Biochemist: How does a helical binder grip a stretch of β-sheet where greasy side chains lie among charged ones? The target is the ribosomal protein bS18-alanine N-acetyltransferase from Porticoccaceae, or possibly one domain of it.

Target: MTDTDLVTVTEIEQQVTPHPWNQKQFQQSLESSHHCWTLESDGEVIGYYLYSLVVGEAEILNIAVAPNHQGKGFGKQLLEHCLQQASQSAQMIFLEVRASNFPAIQLYLHSDFNQIGERRDYYRTAHGSEDALVMAKELGNAAEDYGWNQ

Starting binder, 68 residues: SRELRERYLRRFDALRAAYDAGTPEERRAAFREAVRLHAEYVREGGDPRFALEKIDSLYRTHDAFLYQ

Here is the predicted structure of the unmutated complex.
Amino acid sequence: MTDTDLVTVTEIEQQVTPHPWNQKQFQQSLESSHHCWTLESDGEVIGYYLYSLVVGEAEILNIAVAPNHQGKGFGKQLLEHCLQQASQSAQMIFLEVRASNFPAIQLYLHSDFNQIGERRDYYRTAHGSEDALVMAKELGNAAEDYGWNQ
Amino acid sequence: SRELRERYLRRFDALRAAYDAGTPEERRAAFREAVRLHAEYVREGGDPRFALEKIDSLYRTHDAFLYQ
């Protein structure tokens, strides 16, 4: 992700969540130690993710696919790339997800994330608040562990 | 399944003890092992709500350690 992507990424963000990041938030992530990636098709940005990294523990800050490209496996492709990148420097990866976001929760479960926590009233809604699920996946040395335990 | 839950609980309690006594590096390692154990238990047919109660307690301690 570069500065030239920010307008398009911000436009996608506004279409995929009721509480979008603004362009300044994306720009601040680019100016930080955050890992920021776009997925492009035919020169068009169709999705993105951002994660932070602290002492071998990564957190997915944002991940999205443009509405007209959803339901085609790009969310899985973004997540798989994110996990591959994070695994180079982290042994654990975390995220928060709205309890009502069933499509995202299913994607994470199919990628071997598991719920490890719950944050009551984490998200604001039109009618009050909504809980967040905290989900995590181990990224390190899983093949070595299985080899020793088989 | 009672045997599976009892084995899980013994392993989790050992990891919790290692976490509580650990250096920062040992705490990260013990928490990572607890997440692995949680995934294994659920994958083997363990009760997800029982496992969540255990790991969530440890996660709250770990989150306070890392992100406050």

Structural biologist: It has to cover the nonpolar surface while accommodating nearby charges and backbone groups, here using helices 2 and 3. All the structures and binding effects are computed, not measured, and may be mistaken. Each mutant is compared with the reference, the best design so far.

Biochemist: What about Phe31→Glu with Ala39→Gly, in the binder's helix 2?

Structural biologist: Phe31 rests on target Phe94, and Ala39 grazes target Asn114. The pair is predicted to diminish binding sharply, leaving no reliable pose. Putting a charge against an aromatic ring could be costly, as could a helix-loosening glycine, but their effects can't be separated.

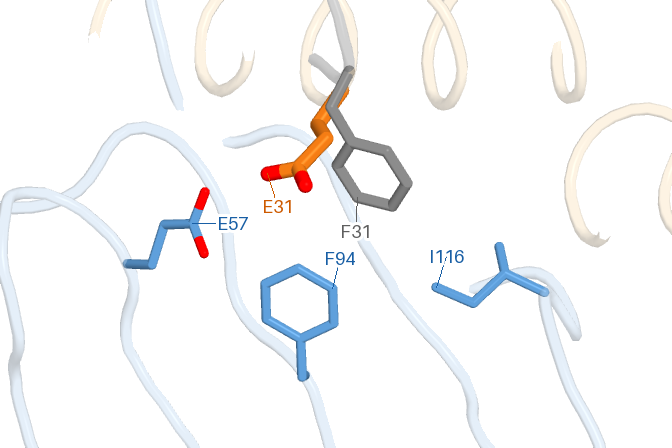
Phe31→Glu overlaid on the reference pose near target Glu57, Phe94 and Ile116, with the old side chain gray, the new one orange and target residues blue. In every panel, a dashed line is a polar contact in that particular model; the text follows the consensus of the predictions, so the two can differ.

Biochemist: And Ala39→Arg alone?

Structural biologist: That replaces the small methyl group beside target Asn114. It is computed to be strongly unfavorable, and the binder has no dependable placement. Arginine may be hard to accommodate in this design, though the contacts don't show why.

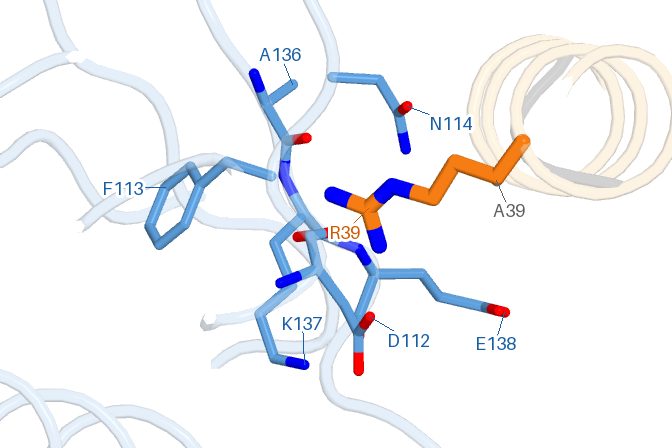
Ala39→Arg overlaid on the reference pose near target Asp112, Asn114 and Glu138.

Biochemist: What does Asp56→Ala do in helix 3?

Structural biologist: Asp56 lies against target Gly117 and makes a backbone-to-backbone hydrogen bond with target Ile116. The change is predicted to diminish binding greatly, with no trustworthy pose. Alanine keeps its backbone groups, so I infer that the aspartate side chain itself helps seat the helix.

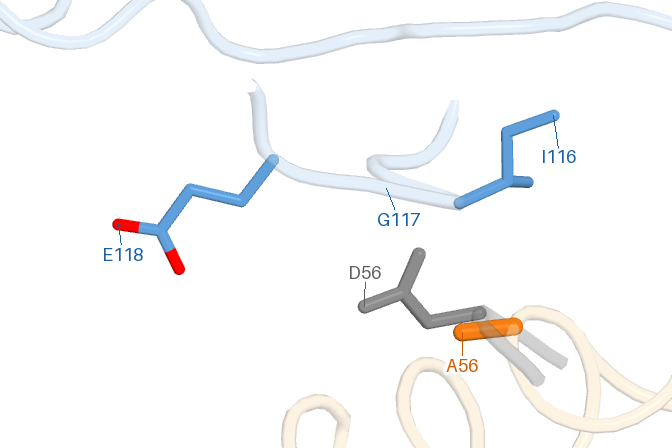
Asp56→Ala overlaid on the reference pose beside target Ile116, Gly117 and Glu118.

Biochemist: Leu52→Phe, a turn earlier?

Structural biologist: Leu52 nestles against target Gln115 and Ile116. Phenylalanine is computed to be highly unfavorable, and the complex becomes uncertain. A broad, rigid ring probably fits this spot less well than branched leucine.

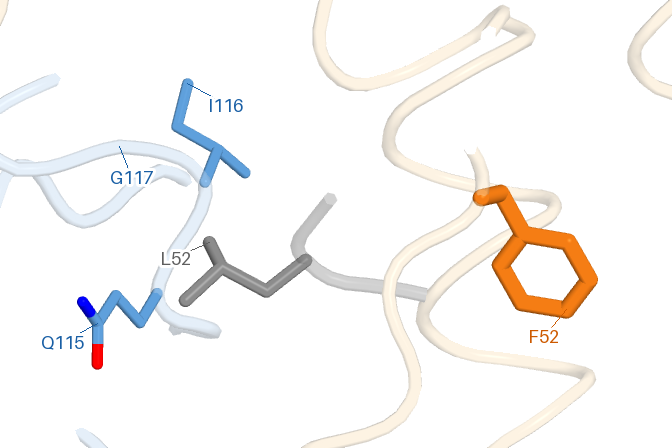
Leu52→Phe overlaid on the reference pose beside target Gln115, Ile116 and Gly117.

Biochemist: Suppose the charge is reversed further along helix 3, with Asp63→Arg.

Structural biologist: Asp63 forms a salt bridge with target Arg119. The reversal is predicted to boost binding, and this mutant becomes the reference. Arg63 pairs with target Glu59 instead, while binder Leu66 and Tyr67 gain contact with target Glu57 and Val54, respectively. Binder Arg32 and Arg36 lose their packing against target Glu138. Better seating of the end of helix 3 may outweigh that loss.

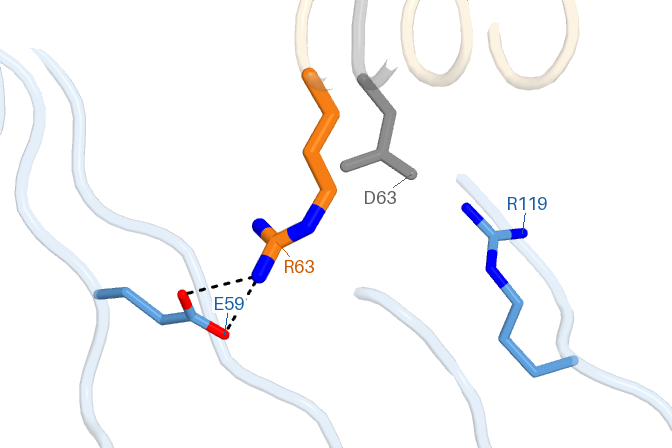
Asp63→Arg with target Glu59 and Arg119.

Biochemist: On that background, how do Ala39→Arg and Val42→Gln fare together?

Structural biologist: Ala39 only brushes target Asn114, and Val42 has no persistent partner. Together they are computed to be favorable, and both are carried forward. Arg39 lies against Asn114 and reaches target Asp112, forming a salt bridge and a hydrogen bond to its backbone. Gln42 just skims Asn114. Since Arg39 alone fared badly in the starting design, its effect seems to depend on context, whether that is Gln42, Arg63 or both.

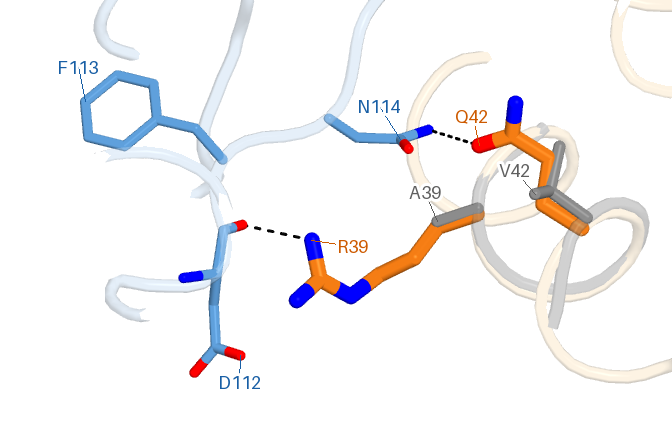
Ala39→Arg and Val42→Gln with target Asp112, Phe113 and Asn114.

Biochemist: What about His62→Asn in helix 3?

Structural biologist: His62 leans on target Glu57 and hydrogen-bonds to it. A steep loss follows: the change is predicted to diminish binding so much that no convincing pose remains. Asparagine can donate hydrogen bonds too, but may lack the ring's reach and packing surface.

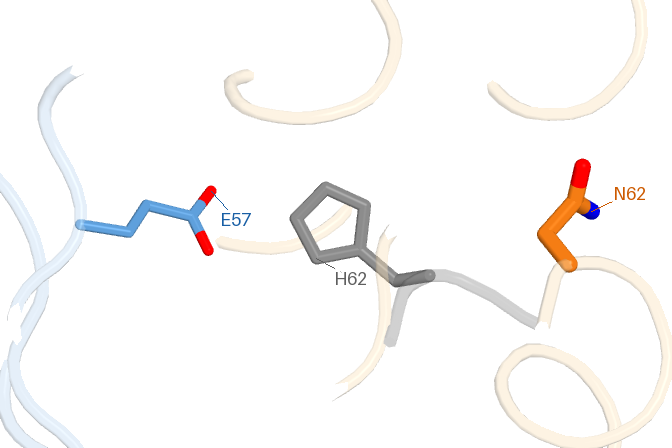
His62→Asn overlaid on the reference pose beside target Glu57.

Biochemist: And Arg63→Glu?

Structural biologist: Arg63 holds the salt bridge to target Glu59. Glutamate is computed to be very unfavorable. The binder shifts, and Glu63 makes only glancing contact with target Arg119. Repulsion from Glu59 is plausible, and would fit the earlier gain on replacing aspartate.

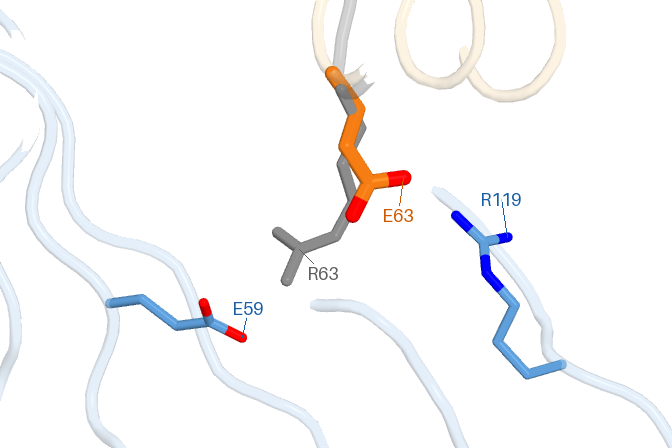
Arg63→Glu with target Glu59 and Arg119.

Biochemist: Back in helix 2, what happens with Arg36→Ala?

Structural biologist: Arg36 forms a salt bridge with target Glu138. Predicted binding is essentially unchanged, and the reference keeps arginine. Ala36 scarcely reaches Glu138, so the bridge seems dispensable, perhaps because water solvates those charges about as well as they satisfy each other.

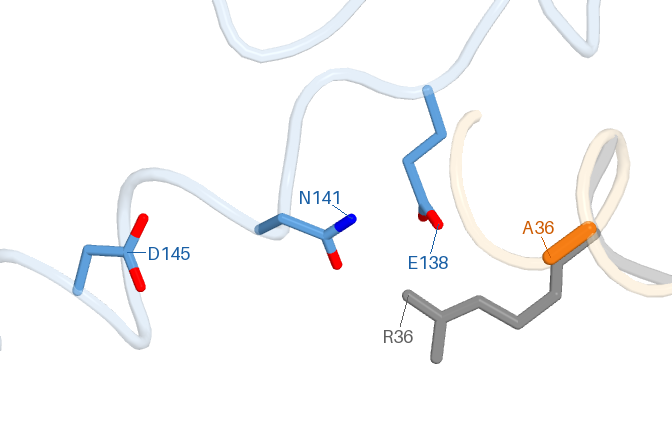
Arg36→Ala with target Glu138, Asn141 and Asp145.

Biochemist: How about a neutral side chain, Arg63→Asn?

Structural biologist: Again the residue replaced is the partner of target Glu59. This mutant is predicted to diminish binding, though less than glutamate. Asn63 finds no lasting contact, probably because it is too short. A salt bridge appears between binder Arg39 and target Glu138, but evidently doesn't compensate.

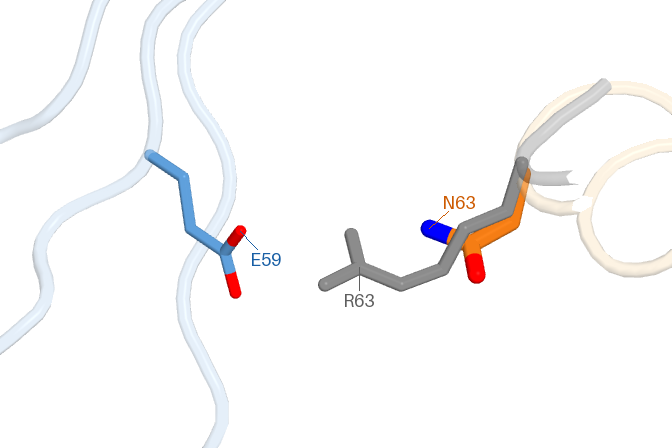
Arg63→Asn with target Glu59.

Biochemist: What does Val35→Phe do in helix 2?

Structural biologist: Val35 touches target Met92 and Ile116. The change is computed to be favorable and joins the reference. Phe35 keeps both contacts and extends to target Asn114, Ala136, Lys137 and Glu138. Binder Phe31 also gains target Met92, while binder Tyr59 loses contact with target Arg119. The ring likely fills space that valine leaves open, burying more surface.

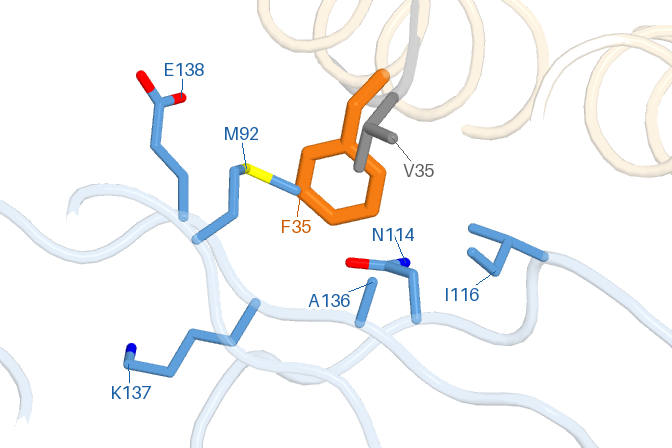
Val35→Phe with target Met92, Asn114, Ile116, Ala136, Lys137 and Glu138.

Biochemist: Take Asp56→Ala together with Arg63→Trp.

Structural biologist: In this reference, Asp56 keeps its contacts with target Ile116 and Gly117, hydrogen-bonds to the backbone of target Glu118, and forms a salt bridge with target Arg119. Arg63 pairs with target Glu59. The combination is predicted to diminish binding severely, with no credible pose. Ala56 was already damaging alone, so this says little about tryptophan.

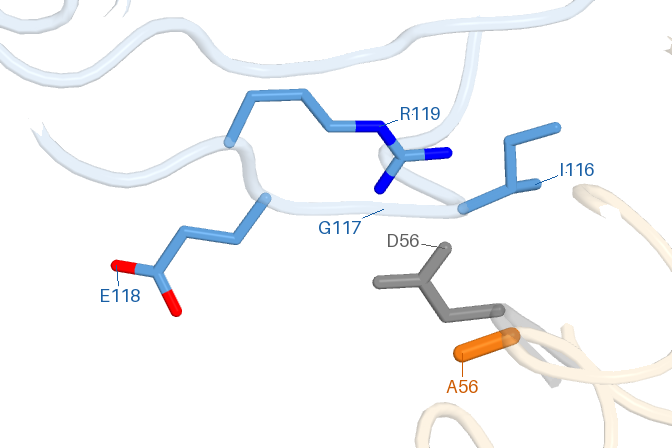
Asp56→Ala overlaid on the reference pose beside target Ile116, Gly117, Glu118 and Arg119.

Biochemist: And Arg63→Gln?

Structural biologist: That also removes the charge facing target Glu59. It is computed to be roughly neutral, and arginine stays. Gln63 only lightly touches target Glu96 and Arg119, so the salt bridge isn't indispensable. A long polar side chain without negative charge may suffice, although these faint contacts don't fully explain why glutamine fares better than asparagine.

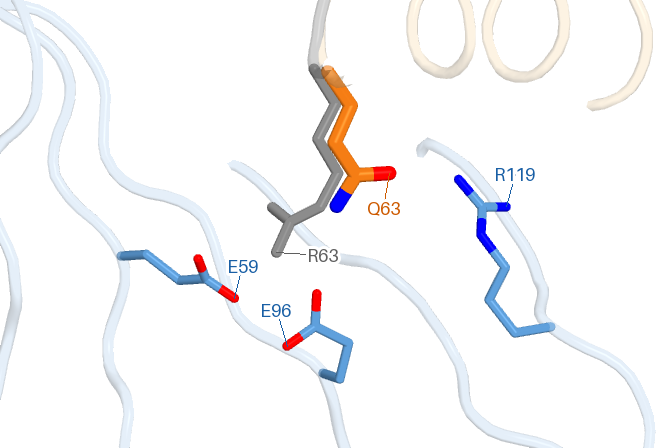
Arg63→Gln with target Glu59, Glu96 and Arg119.

Biochemist: What if Phe35→Val and Arg39→Ala restore those starting residues?

Structural biologist: Phe35 covers the patch from target Met92 across to Glu138, and Arg39 now just lies against target Asn114. Reverting both is computed to be markedly unfavorable. Val35 retains only Met92, Ala39 hardly meets Asn114, and binder Phe31 loses Met92. That fits the benefit of Phe35 seen alone, but the share due to Arg39 is unresolved.

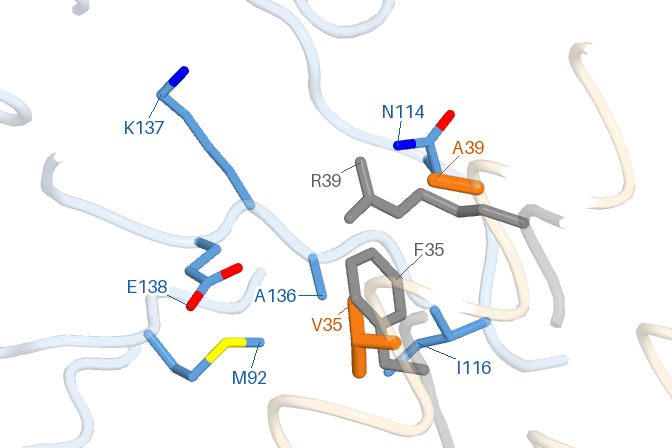
Phe35→Val and Arg39→Ala with target Met92, Asn114, Ile116 and Glu138.

Biochemist: How about Phe31→Met with Tyr59→Asp, one in each helix?

Structural biologist: Phe31 contacts target Met92 and Phe94, while Tyr59 covers target Phe94, Ile116 and Val134. These changes are predicted to diminish binding drastically, and no pose can be relied on. Losing both rings and placing a carboxylate on nonpolar surface probably disrupts the core, though neither change is isolated.

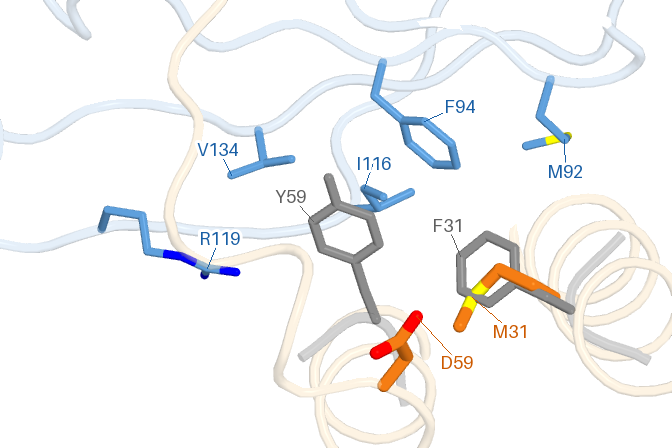
Tyr59→Asp and Phe31→Met overlaid on the reference pose near target Met92, Phe94, Ile116 and Val134.

Biochemist: And His38→Asp with Leu66→His?

Structural biologist: His38, in helix 2, hydrogen-bonds to the backbone of target Gln115. Leu66, in helix 3, rests against target Glu57. This mutant is computed to be unfavorable. Asp38 has no stable contact, whereas His66 keeps the packing and adds a hydrogen bond to Glu57. I suspect the lost backbone bond, but the pair can't establish that.

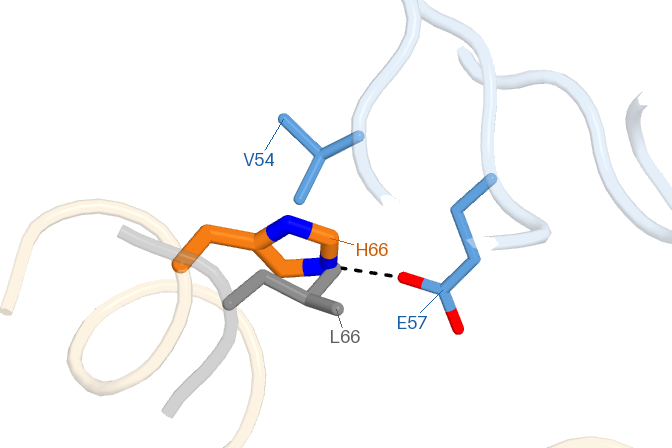
Leu66→His with target Val54 and Glu57.

Biochemist: Which design comes out best overall?

Structural biologist: The one carrying Val35→Phe, Ala39→Arg, Val42→Gln and Asp63→Arg. Together they are predicted to boost binding greatly over the start, with a confidently modelled interface.

Final binder: SRELRERYLRRFDALRAAYDAGTPEERRAAFREAFRLHREYQREGGDPRFALEKIDSLYRTHRAFLYQ

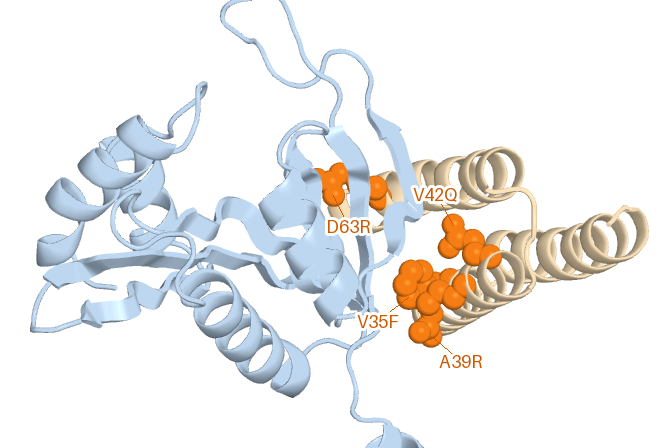
The whole final complex, with the target pale blue, the binder pale orange and side chains that differ from the start as orange spheres.

Biochemist: So what does this target want from a binder?

Structural biologist: The predictions favor an aromatic core over target Met92, Phe94, Ile116 and Val134. Binder Phe35 has direct support, while Phe31 and Tyr59 were changed only in pairs. Beside that core, they favor binder Leu52 against target Gln115 and Ile116, Asp56 along the strand leading to target Arg119, and His62 at target Glu57. Binder position 63 suits arginine or glutamine near target Glu59. More tentatively, they favor keeping binder His38 at the target's Gln115 backbone, and Arg39 with Gln42 near target Asn114 in this background. Binder Arg36 appears optional.

They argue against acidic residues or asparagine at binder position 63, phenylalanine at 52, alanine at 56 and asparagine at 62, and probably against carboxylates in place of the core's aromatic rings.